The target is a CCA tRNA nucleotidyltransferase from Cytophagales, an enzyme of the family that builds the CCA end of transfer RNAs. Its site combines a cluster of aspartates on strands, a tyrosine-bearing loop near charged side chains, and a largely hydrophobic surface of helices and loops. The binder is a nanobody (VHH).

Target sequence: MLKTIPEILNKLPGYSIFLKGVLTFKNQEYYIAGGAIRDLILNKSSNIKDIDIFVTQDIYDEVYFEKFVHYLNEFGKVEYGPYGSPRWFPNKGNLFYYDIVPYYKFNVGLGIENNINKILNQFDFTANAIAYDIKNNILLDPIDGIKDINNKILKAVRLDFPDSYISDKIKLSRLSALWFRFMHYSSKLNFVIEPLTLSWIKQNAHRIKELSTFEKYFFSPTINEDLLAVIEN

Starting nanobody: QVQLVESGGGLVQAGGTLKLSCAASGSISDFNSLAWYRQAPGKQRELVASITSDGRTSYADSVKGRFTISKDNAENTLYLRMNSLKPEDTAVYYCKAYRRYLLMKKDYWGQGTQVTVSS

Co-folded model of the target and the binder:
Amino acid sequence: MLKTIPEILNKLPGYSIFLKGVLTFKNQEYYIAGGAIRDLILNKSSNIKDIDIFVTQDIYDEVYFEKFVHYLNEFGKVEYGPYGSPRWFPNKGNLFYYDIVPYYKFNVGLGIENNINKILNQFDFTANAIAYDIKNNILLDPIDGIKDINNKILKAVRLDFPDSYISDKIKLSRLSALWFRFMHYSSKLNFVIEPLTLSWIKQNAHRIKELSTFEKYFFSPTINEDLLAVIEN
Amino acid sequence: QVQLVESGGGLVQAGGTLKLSCAASGSISDFNSLAWYRQAPGKQRELVASITSDGRTSYADSVKGRFTISKDNAENTLYLRMNSLKPEDTAVYYCKAYRRYLLMKKDYWGQGTQVTVSS
């Protein structure tokens, strides 16, 4: 018998408590998206150490969002408070957590969107651009990310992000951050890079010079030596 | 690498006060959140207090009313003022910072500073 997504999610620490909150605070929508959903589809749910939850509202209501976060804090510990991007630990001594991202805190240089399909269209690669609608038990795959997961393909969602700094304080281009993520995740996931995405990576090979800046602000990417040889100079 | 360096720990009698500092090598204003953790010998690290970029705070139940977290963006420094210290507050105290962009999440940890509360 094939397991359903709810059955797999119910094995995660605190999911039943989270789901009760979702069903109580119905005037907003809740989506699991990014690495956790990708890993679930890859049958690697045991590798999930945290969950990204995107919350959308038809009408901006931070107070309603804060009530939901307050509920979570009664059944665990919320780090970073409800006003930032709260992080919920369902077990106070456990490292497993839920990152709660209200839509108005997700801006990658293309503006703020309160629609999950438009939010997914601002993700890095198609395998990450899949959402599970918790309240309605629907898997949303607007960009064919499941197909690319099954074929082990790394394919950019889009390549037209602003080539401007992430912020005044983070002097790294948005496109350079994207470039390093493609290099890292193609290696980490053992995915083959789709031809148009690979062409863009080659055309942007100069961004390797920003490696120390990327590492300063984010992480040290794993870059496959064979891929480096392909993109030469 | 952003570096976080704690200071201000030491030995203090029960009922005493300490102020911990965490100096960052870069701007703290672009972190989503900053926090203090502590770890007693043989125990897991635990969250003590946190503060968001817009200054809103949260505390562990065991320290509410006794500890105050604050920050100074101009000095790139996070603080923890600890009043009415108890022997059970004895631990290594760690500064933590959190940054998020797109799907990237990064935690930064300080090296820790020892706080010892004698009875």
């Amino acid at each position: 018998m094939l397991k359903t997504i709810p059955e797999i999610l119910n094995k995660l620490p605190g999911y039943s408590i989270f789901l009760k909150g979702v069903l109580t605070f119905k005037n907003q929508e809740y989506y699991i998206a990014g690495g956790a959903i990708r890993d679930l589809i890859l049958n690697k749910s045991s590798n999930i150490k945290d969950i990204d939850i995107f919350v959308t509202q038809d009408i901006y209501d931070e107070v309603y969002f804060e009530k939901f976060v307050h509920y979570l804090n009664e059944f665990g510990k919320v780090e970073y408070g409800p006003y930032g991007s709260p992080r919920w630990f369902p077990n106070k001594g456990n490292l497993f957590y839920y990152d709660i991202v209200p839509y108005y805190k997700f801006n990658v240089g293309l503006g703020i969107e309160n629609n999950i399909n438009k939010i997914l269209n601002q993700f890095d690669f198609t395998a990450n651009a899949i959402a599970y609608d918790i309240k309605n038990n629907i898997l949303l795959d607007p960009i064919d990310g499941i197909k690319d997961i099954n074929n082990k393909i790394l394919k950019a969602v889009r390549l037209d992000f602003p080539d401007s700094y992430i912020s005044d304080k983070i002097k790294l281009s948005r496109l350079s951050a994207l470039w390093f993520r493609f290099m890292h995740y193609s290696s980490k996931l053992n995915f083959v890079i789709e031809p148009l995405t690979l062409s863009w990576i080659k055309q942007n090979a100069h961004r390797i010079k920003e490696l120390s800046t990327f590492e300063k602000y984010f992480f040290s990417p794993t870059i496959n030596e064979d891929l480096l040889a392909v993109i030469e100079n | 690498q952003v570096q976080l360096v704690e200071s201000g720990g030491g030995l203090v009698q029960a009922g005493g006060t300490l102020k911990l500092s965490c100096a960052a090598s870069g701007s703290i204003s672009d972190f989503n959140s900053l926090a203090w953790y502590r770890q007693a010998p043989g125990k897991q690290r635990e969250l003590v207090a946190s503060i968001t970029s817009d200054g809103r705070t949260s505390y562990a139940d065991s320290v509410k009313g006794r500890f105050t977290i604050s920050k100074d963006n101009a000095e790139n420094t996070l603080y923890l003022r600890m009043n009415s210290l108890k022997p059970e507050d004895t631990a290594v105290y760690y500064c933590k910072a959190y940054r998020r962009y797109l799907l990237m999440k990064k935690d930064y940890w300080g090296q820790g500073t020892q706080v010892t509360v004698s009875s």

Residues are numbered sequentially along each chain, not by an antibody scheme. Every structure and binding outcome described here is a computational prediction, not a measurement. Each design is made from and compared with the template, meaning the best design so far, initially the starting nanobody. Substitutions are always in the binder, and target residues are marked as such.

M104→F, in CDR3, scores far below the template. The methionine lies against target R181, F214, F218 and F219, whereas the phenylalanine design cannot be placed reliably. A flexible chain probably fits among these residues in a way that a rigid ring cannot.

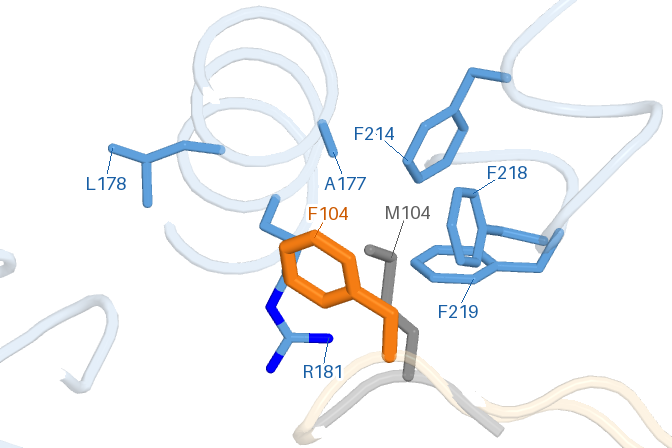
M104→F near target R181, F214, F218 and F219, with the old side chain gray, the new one orange and target residues blue. Only one of the repeated predictions is pictured each time, with dashes for its possible hydrogen bonds; the text counts only contacts that most of the models share.

D107→Y, also in CDR3, is predicted to be strongly deleterious. The aspartate forms a salt bridge with target R87, and with tyrosine the binding mode becomes uncertain. The lost charge, the added bulk or both may be responsible.

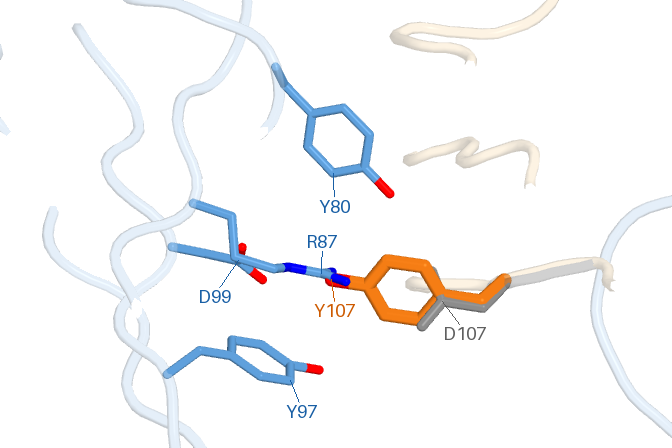
D107→Y laid onto the template's pose, beside target Y80, R87, Y97 and D99.

With R100→M in CDR3, predicted binding is greatly reduced. The arginine pairs with target D52 and D99, and no dependable complex emerges without it. Methionine is long but neutral, so this acidic patch appears to need a positive partner.

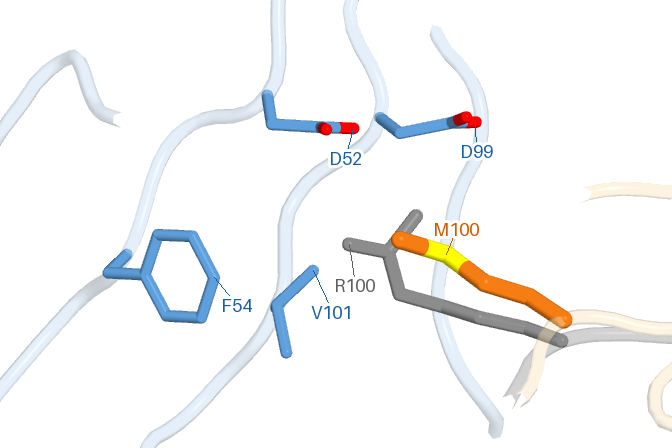
R100→M laid onto the template's pose, beside target D52, F54, D99 and V101.

The neighboring substitution R99→S underperforms in silico. The arginine rests on target Y217 and F218 and hydrogen-bonds to the backbone of the former. Serine leaves the pose unresolved, perhaps because it is too short to cover these rings.

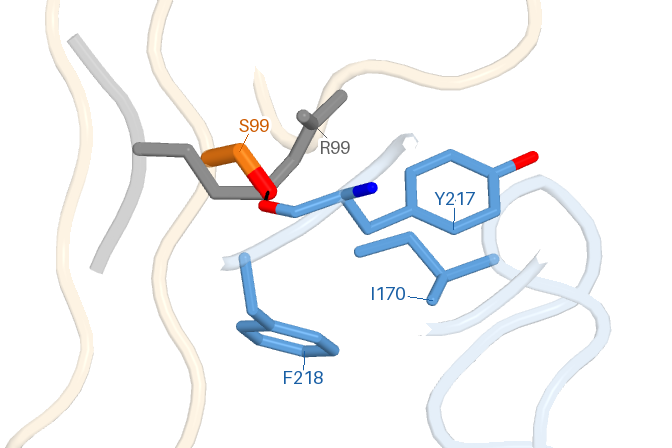
R99→S with target I170, Y217 and F218.

D30→Y/K106→V ranks higher and becomes the template. In CDR1, D30 touches target K169, while Y30 spreads over target S167, I170, Y217 and F218. In CDR3, valine keeps the lysine's contact with target F218. Elsewhere, binder V2 gains a backbone hydrogen bond to target K216, while binder L47 and L102 lose target K77 and F106, respectively. An aromatic ring plausibly suits the mostly nonpolar patch better than a carboxylate does, but neither substitution can be credited alone.

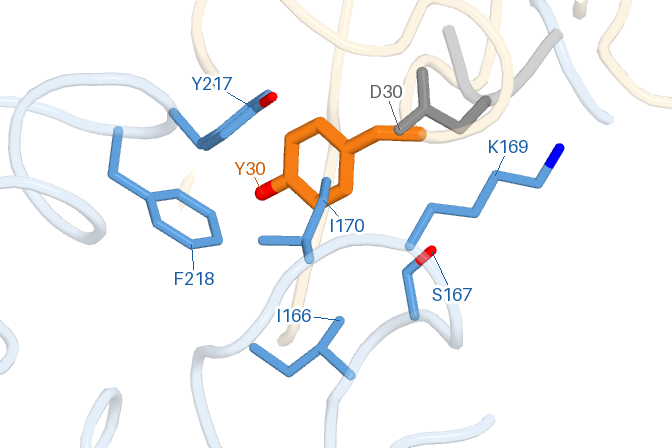
D30→Y with target S167, K169, I170, Y217 and F218.

T52→H, in CDR2, scores below the template. Threonine contacts target Y83; histidine keeps that contact, adds target Y80 and G84, and hydrogen-bonds to the glycine's backbone. However, binder V2 loses its hydrogen bond to target K216 and its contact with target Y217, and binder Y30 leaves target F218. These losses may outweigh the local gain.

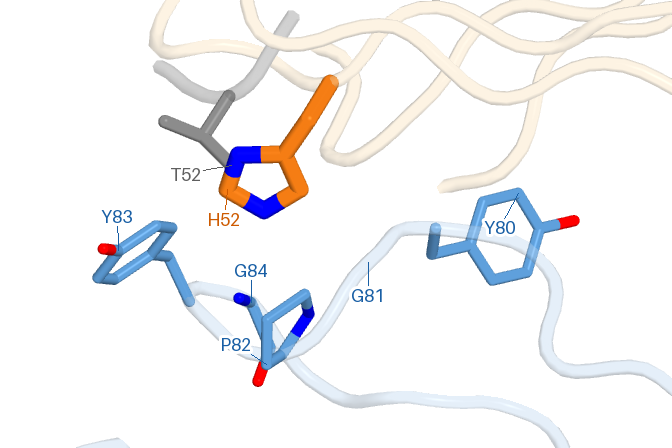
T52→H beside the target stretch from Y80 to G84.

L102→K, in CDR3, underperforms by a wide margin in silico. Leucine sits against target V108, F123 and D124, and the lysine design has no trustworthy placement. Burying a charge beside hydrophobic residues is probably costly, even with an aspartate nearby.

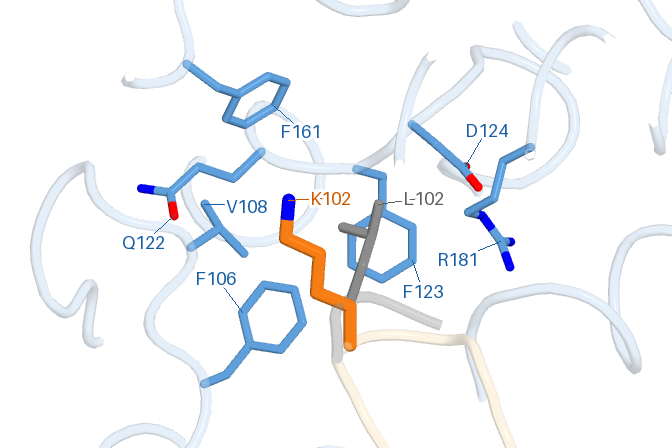
L102→K with target F106, V108, F123 and D124.

S27→D/Y101→S ranks far lower than the template. S27, in CDR1, touches target K169 and hydrogen-bonds through its backbone to target Y217, while Y101, in CDR3, lies among target V108, I166 and F218. The new complex is too uncertain to interpret. Losing the ring is a plausible cause, although the added charge may also matter.

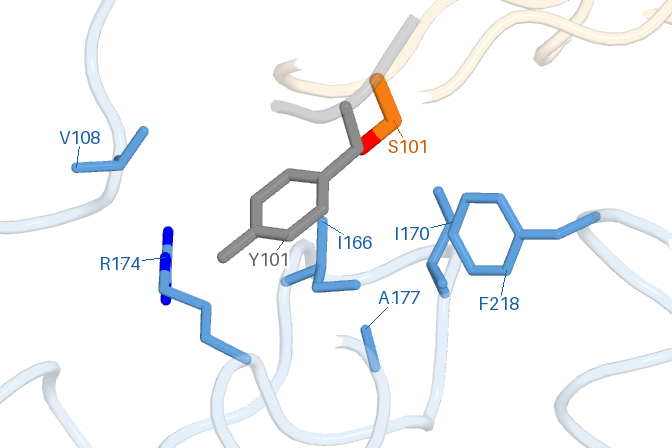
Y101→S with target V108, I166, I170 and F218.

For L103→H, in CDR3, predicted binding is sharply reduced. Leucine contacts target F123 and N128, whereas histidine yields no settled pose. A flat, polar ring seems a poor replacement for a branched aliphatic chain here.

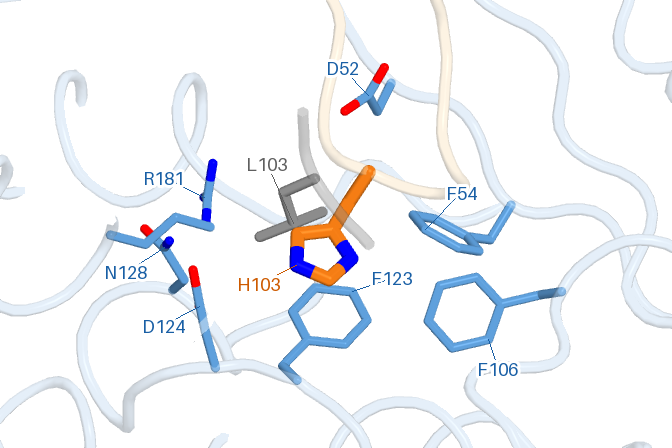
L103→H with target F54, F123, D124 and N128.

Y30→D/R100→F is predicted to be highly deleterious. It removes both the tyrosine covering target S167, I170, Y217 and F218 and the arginine that pairs with target D52 and touches target V101. No reliable arrangement results. The effects cannot be separated, though the outcome agrees with R100→M in suggesting that the charge matters.

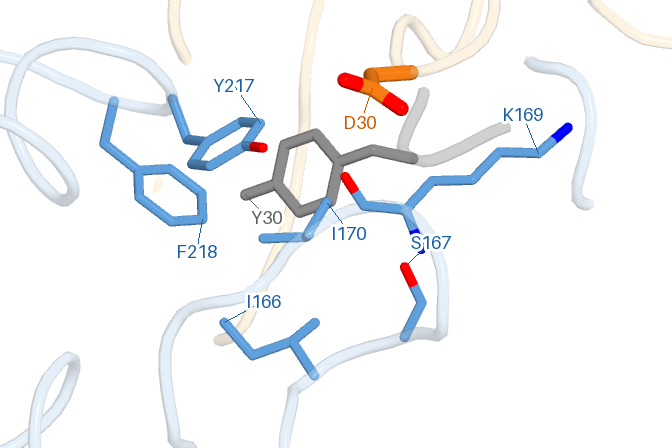
Y30→D with target S167, K169, I170, Y217 and F218.

R99→L outperforms the template in silico and is carried forward. In the outgoing template, the arginine only grazes target I166 and F218, whereas leucine settles against target Y217 and F218. Binder F31 also gains target Y217, while binder Y30 and L102 lose target F218 and D124, respectively. Together with R99→S, this suggests that the position needs nonpolar bulk, which arginine's long stem partly supplies and serine lacks.

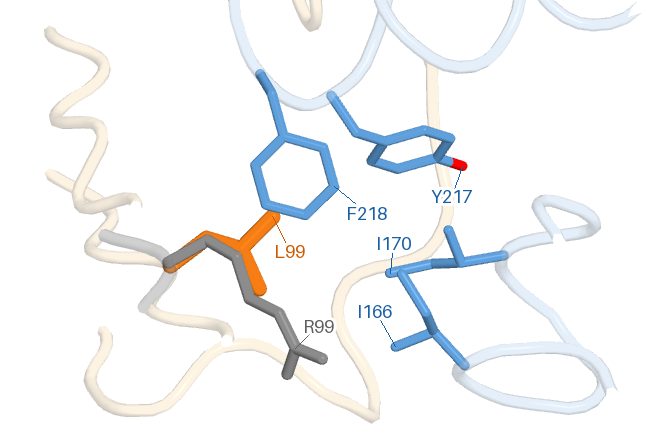
R99→L with target I166, I170, Y217 and F218.

L102→G/V106→R is predicted to be roughly neutral, and the template stays. Glycine gives up leucine's packing against target V108 and F123, merely brushing target F106 and V108. Arginine keeps valine's contact with target F218, hydrogen-bonds to that residue's backbone and reaches target F219. A gain may offset a loss, or position 102 may tolerate a missing side chain better than a charged one.

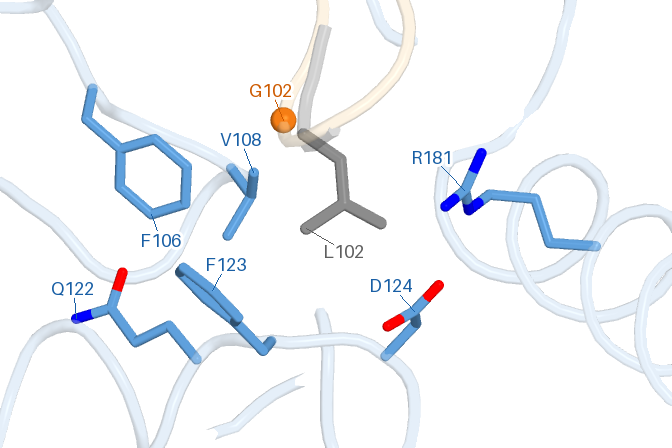
L102→G with target F106, V108, F123 and D124.

L103→M scores far below the template. Methionine retains leucine's contact with target F123 but trades target N128 for target F54. Binder S25 loses its hydrogen bond to target K216, and binder F31 and R100 lose target Y217 and V101, respectively. These modest changes do not fully explain so large a drop, but alongside L103→H they suggest that leucine's shape matters beyond its hydrophobicity.

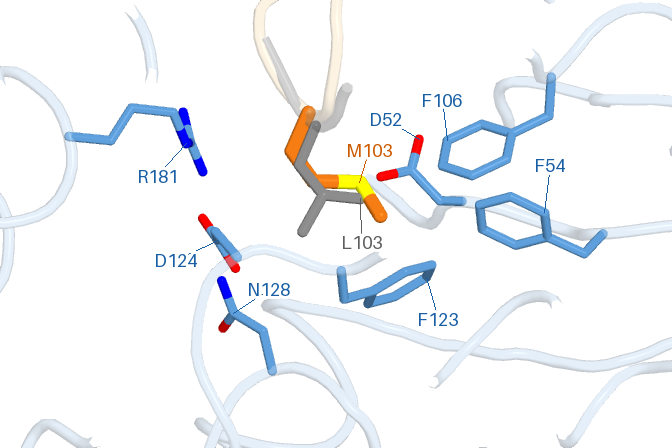
L103→M with target F54, F123, D124 and N128.

N32→Y, in CDR1, ranks much lower. Asparagine only skims target S85, while tyrosine hydrogen-bonds to the backbone of target Y217, and the nanobody shifts. Binder F31 and S33 gain contacts, but binder V2 loses its hold on target K216 and Y217. The larger ring probably fits only by displacing a more favorable arrangement.

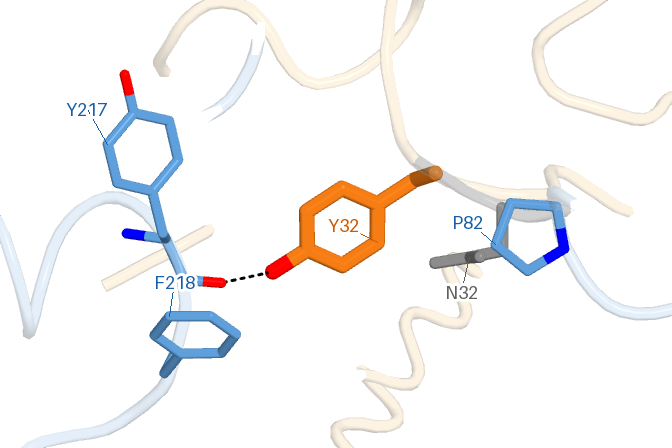
N32→Y with the old binder laid onto the new pose, beside target P82, Y217 and F218.

With S29→T/F31→L, both in CDR1, predicted binding is reduced. Either residue at position 29 hardly reaches target K169. F31 leans on target Y217, whereas leucine finds no lasting partner. Binder Y30 picks up target Y217, but binder V2 and S25 lose contacts with target K216, and binder S27 with target K169. The missing ring is the likelier cause, though no design isolates it.

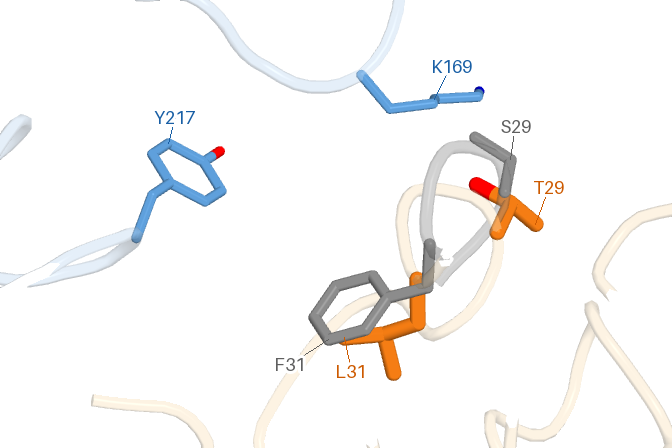
S29→T/F31→L with target K169 and Y217.

Y98→M/V106→I, both in CDR3, underperforms heavily in silico. Y98 lies against target Y80 and R87, and V106 against target F218; the new design cannot be positioned with confidence. Methionine may be unable to replace a ring beside aromatic and guanidinium groups, but the larger isoleucine could also contribute.

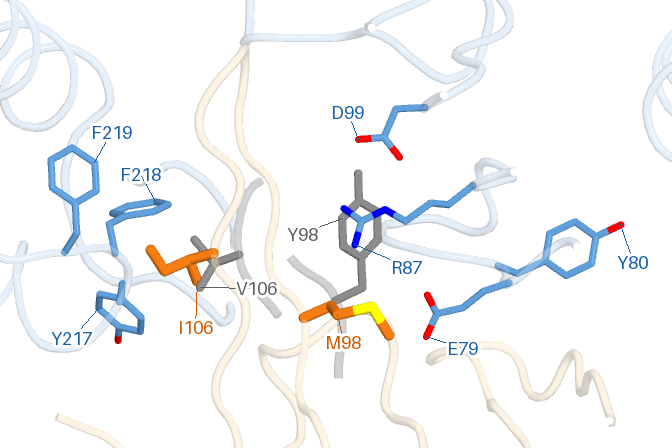
Y98→M/V106→I with target Y80, R87, F218 and F219.

The best design overall carries D30→Y/R99→L/K106→V. It ranks far higher than the starting nanobody, and its interface is predicted with moderate confidence.

Final nanobody: QVQLVESGGGLVQAGGTLKLSCAASGSISYFNSLAWYRQAPGKQRELVASITSDGRTSYADSVKGRFTISKDNAENTLYLRMNSLKPEDTAVYYCKAYLRYLLMKVDYWGQGTQVTVSS

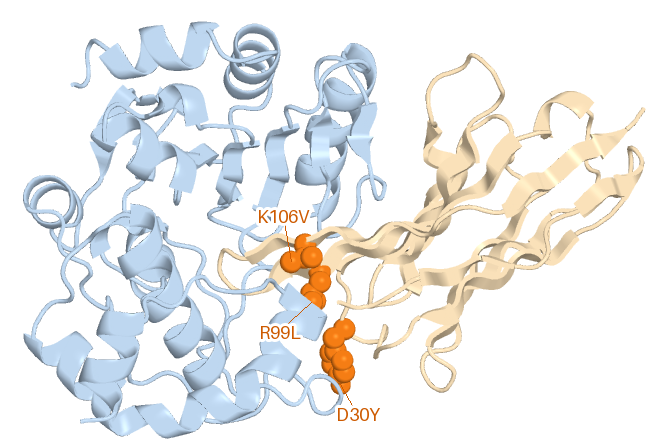
The whole final complex, with the target pale blue, the binder pale orange and side chains that differ from the start as orange spheres.

Against this target, the predictions favor a CDR3 that matches charge in one region and shape in another. Binder R100 and K105 supply positive charge to the cluster of target D50, D52 and D99, while binder D107 and K96 pair with target R87 and E79, respectively. Of these, only R100 and D107 are probed by substitution. The preferred hydrophobic residues are leucine at binder position 103, against target F123, and methionine at 104, among target F214, F218 and F219.

Around target I170, Y217 and F218, the predictions favor nonpolar coverage, most clearly by binder L99. Aromatic rings at binder positions 30, 31, 98 and 101 also appear useful, though that evidence comes from paired substitutions. Binder position 106 seems more permissive, contacting target F218 as lysine, valine or arginine.

The predictions disfavor neutralizing binder R100 or D107, placing lysine at 102, shrinking 99 to serine, and reshaping 103 or 104, even with another hydrophobic residue. They also disfavor tyrosine at 32 and histidine at 52, where new local contacts come with the loss of the backbone hydrogen bond between binder V2 and target K216.